# Side-chain swaps in a nanobody against MazF

The target is the toxin MazF from Companilactobacillus.

Target sequence: MMNENDLITIYISFDNNPGGKRRPVLVLKDEMNKILSYRITSKYKNKSEKIKRQYYKIADWQEAGCNKPSYIDIGSLANINKEYLGKIKRIGRLSIRDIQGLNQFIKQYNMT

Starting nanobody, numbered sequentially along the chain: EVQLVESGGGLVQAGGSLRLSCVASGITLINTRQAWYRQPPGNERDWVATILRSSTDYADSVKGRFTVSRDNAKNTLYLQMNSLEPEDTATYYCWDTFVEIWGQGTLVTVSS

Folding the sequences together gives this model.
Amino acid sequence: MMNENDLITIYISFDNNPGGKRRPVLVLKDEMNKILSYRITSKYKNKSEKIKRQYYKIADWQEAGCNKPSYIDIGSLANINKEYLGKIKRIGRLSIRDIQGLNQFIKQYNMT
Amino acid sequence: EVQLVESGGGLVQAGGSLRLSCVASGITLINTRQAWYRQPPGNERDWVATILRSSTDYADSVKGRFTVSRDNAKNTLYLQMNSLEPEDTATYYCWDTFVEIWGQGTLVTVSS
């Protein structure tokens, strides 16, 4: 069972691409059959300024379990059907200040 | 498994119209940045259009002729292509920032 604000990696299999890909995500809601989440990425530098405005920089990324500075992409909200997920690995959990910071970031983004 | 599937391509005369679709399965892409790219024969893949919520951007070569849109209820991304020109001949691909995969593509051939 995953909790809100957990960071996990999921393995996503694609019909057209053998091998799939592992993806870090932030859990927003763990429902019976689905996980609501945002993508997490360390790839920030080469993004356009418009896209960078959608990236929340995780302040306490080491405490949260990331290996390097990481961002939550609020332009990447999806519900993932659990039956299509491979191995789920818990990385960690957002710190309290990052939970508050993300909520504030989302509010400000939605006002613009 | 999770996949993106493009459809709607075909042979069309110059000046004609086509609507391309990209359907996601295995995942509901609630609010993700999505894009169309195209690859003309023998050339590199070129960006065409991007959408997130109501925000859209277009390559200069397609502005005023192409419209990107999304139907969230159908989990489907669209590209409406009007006033087609032979230079629009390409395989069209959709892209989504959450899954970060290409579909198989759909071929559009515009004859003069």
């Amino acid at each position: 069972m995953m909790n809100e604000n957990d960071l996990i990696t999921i393995y996503i299999s694609f019909d057209n691409n053998p091998g799939g890909k592992r993806r870090p995500v932030l859990v927003l809601k763990d429902e019976m059959n689905k996980i609501l989440s945002y993508r997490i990425t360390s790839k920030y530098k080469n993004k356009s300024e418009k896209i960078k405005r959608q990236y929340y920089k995780i302040a306490d990324w080491q405490e949260a379990g990331c290996n390097k500075p990481s961002y939550i992409d609020i332009g990447s909200l999806a519900n993932i059907n659990k039956e299509y997920l491979g191995k789920i690995k818990r990385i960690g959990r957002l710190s309290i200040r990052d939970i508050q910071g993300l909520n504030q970031f989302i509010k400000q983004y939605n006002m613009t | 498994e999770v996949q993106l599937v493009e459809s709607g391509g075909g042979l069309v005369q110059a000046g004609g119209s086509l609507r391309l679709s990209c359907v996601a399965s295995g995942i509901t892409l609630i609010n993700t940045r999505q894009a169309w790219y195209r690859q003309p024969p023998g050339n590199e893949r070129d960006w065409v259009a991007t959408i997130l919520r109501s925000s859209t951007d277009y390559a200069d070569s397609v502005k005023g002729r192409f419209t990107v849109s999304r139907d969230n209820a159908k989990n489907t991304l669209y590209l409406q292509m009007n006033s087609l020109e032979p230079e629009d001949t390409a395989t069209y691909y959709c892209w989504d920032t959450f899954v970060e995969i290409w579909g198989q593509g759909t071929l559009v051939t515009v004859s003069s």

All structures and binding effects here are computed, and only experiments could confirm them.

## CDR3 and its partners

Trial 1. Binder R53 hydrogen-bonds to target N110, while binder F98 packs against target V25, R39, S76, A78 and I80. How do R53S and F98L compare with the template, the best design so far?

Prediction: The pair ranks far worse and is dropped. S53 finds no lasting partner, and L98 packs only against target R39. Leucine may be too small for this largely hydrophobic patch, though either swap could be responsible.

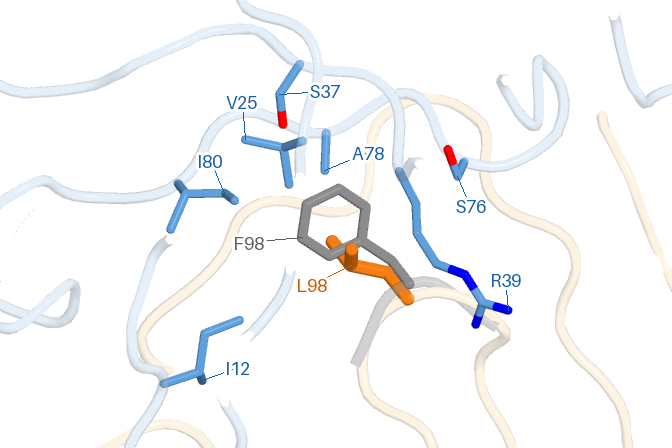
F98L near target V25, R39, A78 and I80, with the old side chain gray, the new one orange and target residues blue. In every panel, a dashed line is a polar contact in that particular model; the text goes by what most predictions agree on, which may be fewer bonds.

Trial 2. Binder I101 rests on target F14. What if I101V accompanies F98L, at that same patch?

Prediction: Binding is much less likely, by the model, and no reliable pose emerges. Both swaps shrink hydrophobic side chains, which may leave too little packing.

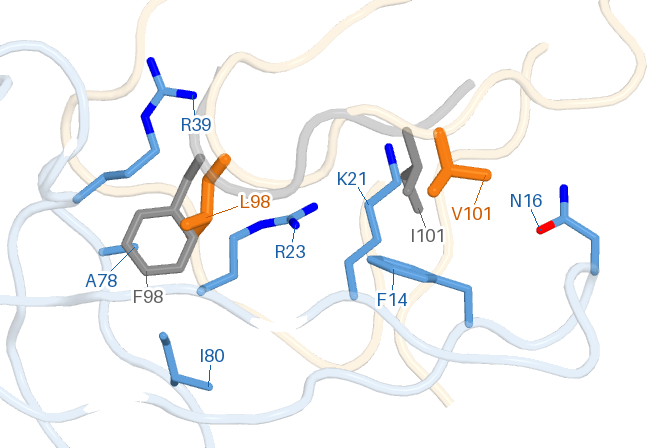
F98L and I101V near target F14, R39, A78 and I80.

Trial 3. Binder T97 touches target S76 and hydrogen-bonds through its backbone to target R39. What does T97R do?

Prediction: It ranks better and becomes the template. R97 keeps the backbone bond and forms a salt bridge with target D73. Gaining a polar partner probably outweighs placing a positive charge near target R39.

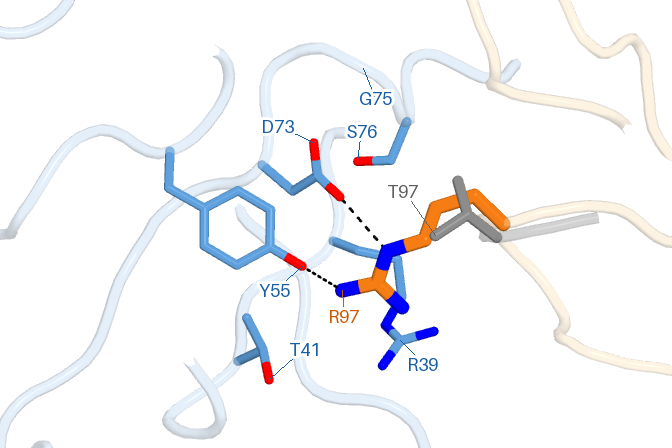
T97R near target R39, D73 and S76.

## Around target D73 and F14

Trial 4. Binder R33 packs on target I51, hydrogen-bonds to Q54, forms a salt bridge with D73 and pairs backbones with G75. Binder V99 touches target I12 and F14, with a backbone bond to R23. How do R33Y and V99L fare?

Prediction: They are expected to reduce affinity sharply, so the template stays. Y33 retains only target I51, and L99 loses target F14. The missing polar bonds are a plausible cause, but the swaps are not separated here.

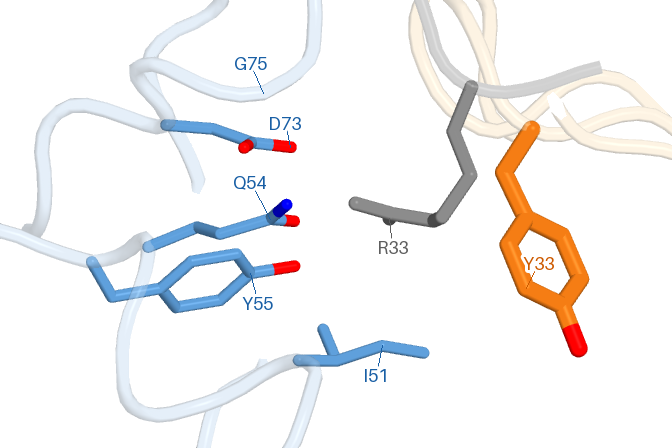
R33Y near target I51, Q54 and D73.

Trial 5. Binder S55 hydrogen-bonds to target K50. What happens with S55N plus R33N, at the arginine that reaches target D73?

Prediction: This design ranks far worse, with no dependable pose. Asparagine is polar but short and neutral, so it probably cannot replace the arginine. The share due to S55N is unknown.

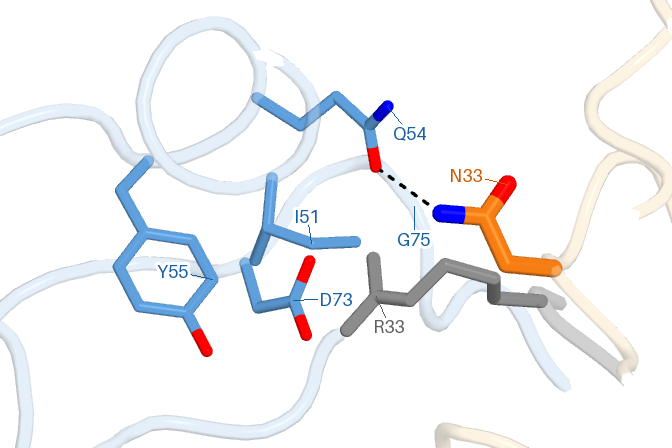
R33N near target Q54 and D73.

Trial 6. What about R33Y alone, at the binder position facing target I51, Q54, D73 and G75?

Prediction: The model finds binding much less likely. Y33 keeps only the backbone bond to target G75. Binder R97 picks up target Q54 and S76, apparently without making up the loss. This isolates position 33 and suggests that its long, positive side chain matters.

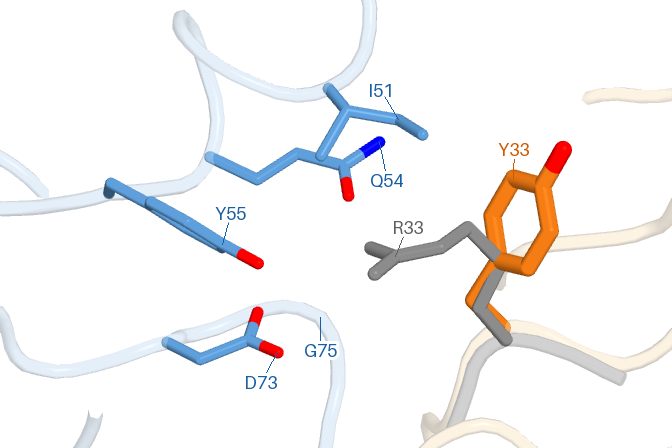
R33Y near target Q54, D73 and G75.

Trial 7. And V99L alone, where the binder's valine touches target I12 and F14?

Prediction: It ranks worse and is set aside. L99 holds target F14 and the R23 backbone bond but loses I12. In this template, leucine seems to fit between the two hydrophobic residues less well.

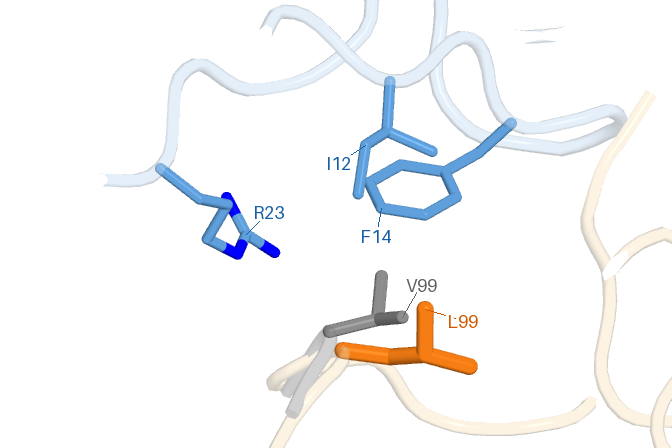
V99L near target I12, F14 and R23.

## The three loops across the target's face

Trial 8. Binder T28 pairs backbones with target N79, and binder F98 now packs on target V25, S37, Y38, R39, S76 and A78. What follows from T28S with F98Y?

Prediction: A large drop in affinity is expected, and the pose is too uncertain to read. Threonine's branched side chain favors extended strands, so serine might loosen the pairing, but neither swap can be singled out.

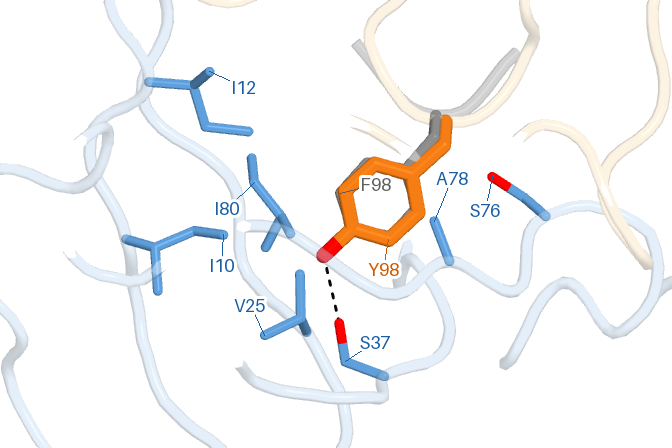
F98Y near target V25, S37 and A78.

Trial 9. Binder L52 lies against target Q54 and G75. How does L52S perform?

Prediction: By the model, it is less likely to bind. S52 makes no persistent contact, and binder N31 loses its backbone bonds to target S76 and L77. Leucine's bulk may help seat the neighboring loop.

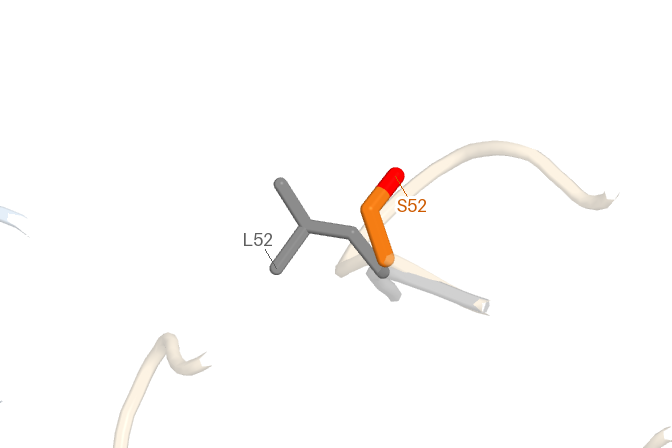
L52S, with the earlier binder overlaid on the new pose and no target residue near enough to draw.

Trial 10. Binder T32 touches target S76 and hydrogen-bonds to the L77 backbone. What comes of T32M together with V99I, beside target I12 and F14?

Prediction: The combination ranks far worse. The pose shifts, M32 packs on target S76 and L77 without the hydrogen bond, and I99 loses target F14. Methionine's lack of a hydroxyl may contribute, as may isoleucine's shape.

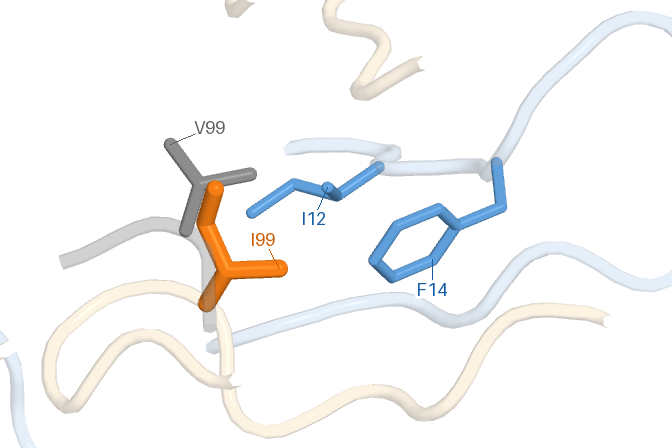
V99I near target I12 and F14.

Trial 11. Binder S55 offers its hydroxyl to target K50. What is the effect of S55G?

Prediction: The swap is expected to reduce affinity. G55 has no stable contact, and binder N31 again loses its bonds to target S76 and L77. The hydroxyl probably helps anchor CDR2, and glycine may also loosen the loop.

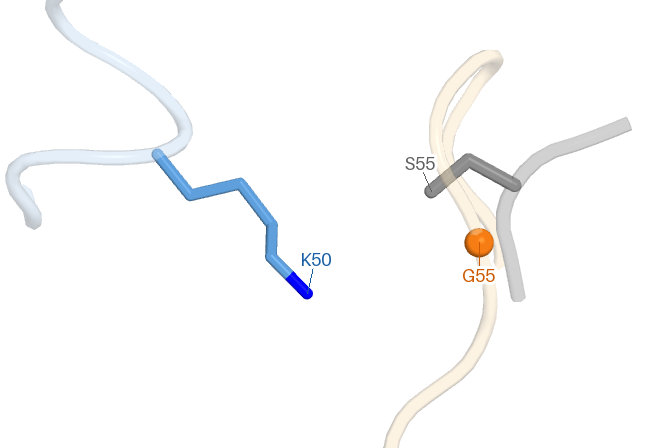
S55G near target K50.

Trial 12. What if R33L joins S55G, changing the binder's partners for both target D73 and K50?

Prediction: The ranking falls steeply, and no trustworthy pose is found. Neither new residue has a polar side chain, so the likely cause is the loss of two anchors, each costly to change alone.

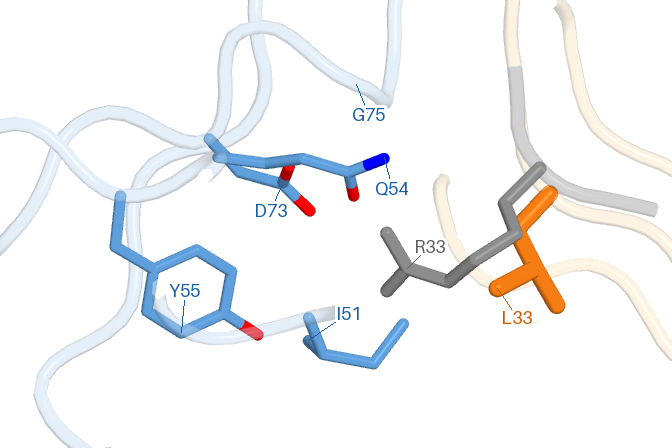
R33L near target I51, Q54 and D73.

Trial 13. Binder G26 pairs backbones with target N81. How does G26S rank?

Prediction: Far worse, leaving the template unchanged. S26 only grazes target N81, and binder N31 and T32 each lose a bond to the target backbone. Glycine may permit a backbone shape that serine resists.

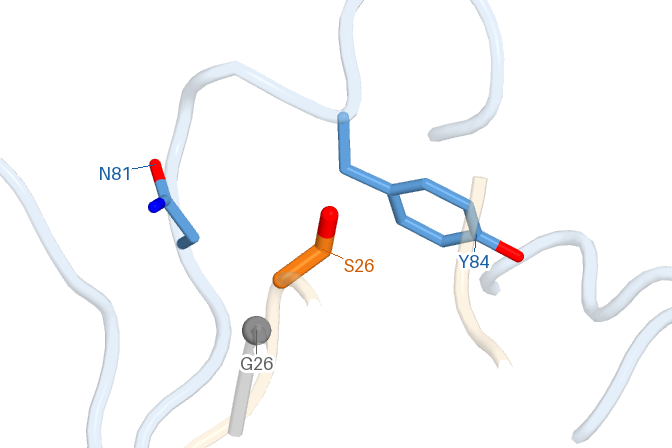
G26S near target N81 and Y84.

## CDR1 and CDR3 side by side

Trial 14. Binder L29 only brushes target L77 and A78, while binder F98 covers the patch around target V25 and S37. What do L29F and F98Y do together?

Prediction: They are expected to enhance affinity, and both enter the template. Y98 hydrogen-bonds to target S37 while still packing on V25, R39 and A78. F29 remains at the fringe, so contacts reveal little about its role. The new bond may help, but F98Y ranked far worse alongside T28S, so the credit belongs to the pair.

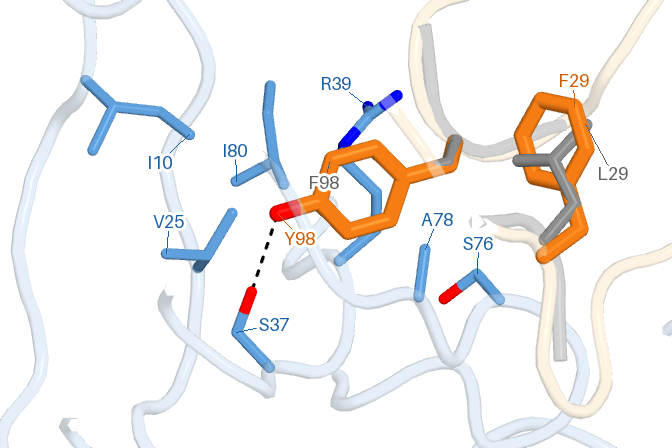
F98Y and L29F near target V25, S37, R39 and A78.

Trial 15. Binder N31 hydrogen-bonds to the backbone of target I74, S76 and L77, and binder Y98 to target S37. Where do N31G and Y98F leave the design?

Prediction: It is much less likely to bind, by the model, and is discarded. G31 keeps only the bond to target L77, while F98 packs more widely but loses target S37. Extra packing apparently cannot offset the missing bonds, although the swaps' shares are unresolved.

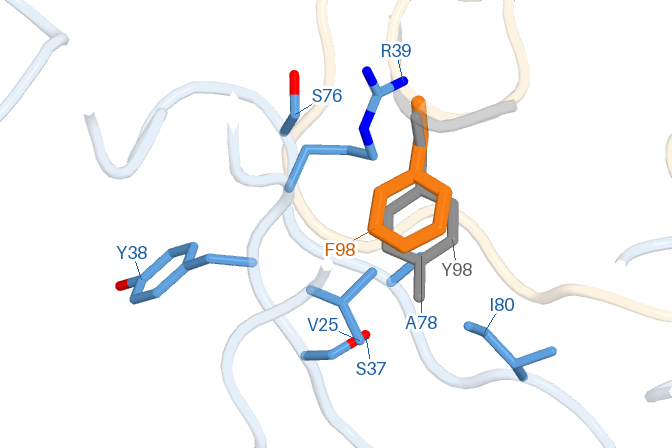
Y98F near target V25, S37 and I80.

Trial 16. Binder R97 forms a salt bridge with target D73 and sits close to the positive R39. Binder V99 touches target I12 and F14. What results from R97S with V99L?

Prediction: The pair ranks better and becomes the template. S97 hydrogen-bonds to target S76 and the G75 backbone, and L99 touches both I12 and F14. Serine may supply polar bonds without the charge repulsion. V99L alone ranked worse earlier, which points toward R97S, but leucine may also fit better in this template.

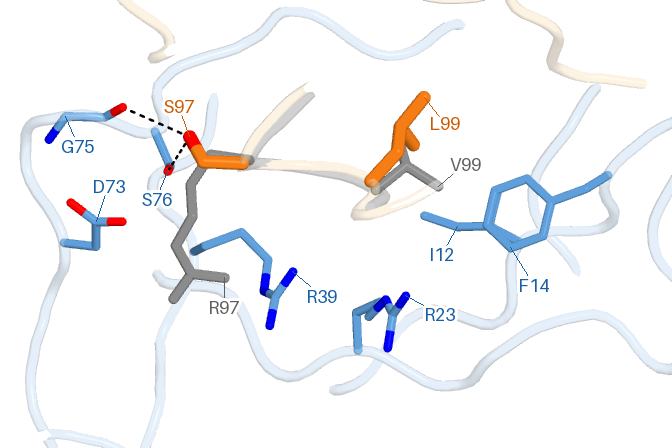
R97S and V99L near target I12, F14, G75 and S76.

## What MazF wants from a binder

The best design comes from trial 16 and ranks far better than the start, with a confidently predicted interface. Its net swaps are L29F, T97S, F98Y and V99L.

Final sequence: EVQLVESGGGLVQAGGSLRLSCVASGITFINTRQAWYRQPPGNERDWVATILRSSTDYADSVKGRFTVSRDNAKNTLYLQMNSLEPEDTATYYCWDSYLEIWGQGTLVTVSS

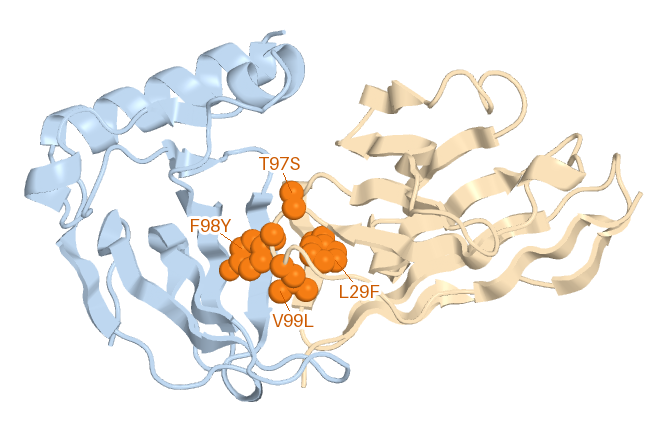
The final complex, with the target pale blue, the binder pale orange and side chains that differ from the start as orange spheres.

The predictions favor a CDR1 that pairs backbones along target G75 to N81, retaining binder G26 and probably T28, N31 and T32. They favor the long, positive R33 against target Q54 and D73. In CDR2, they prefer bulky L52 against target Q54 and G75, and the hydroxyl of S55 at target K50.

In CDR3, the model favors a side chain at 97 that finds polar partners around target D73 to S76, and an aromatic ring at 98, with tyrosine able to reach target S37. Position 99 needs a hydrophobic residue touching both target I12 and F14, and the best choice appears to depend on its neighbors.

The predictions argue against neutral residues at 33, serine at 26 or 52, glycine at 55 and, from paired swaps only, leucine at 98.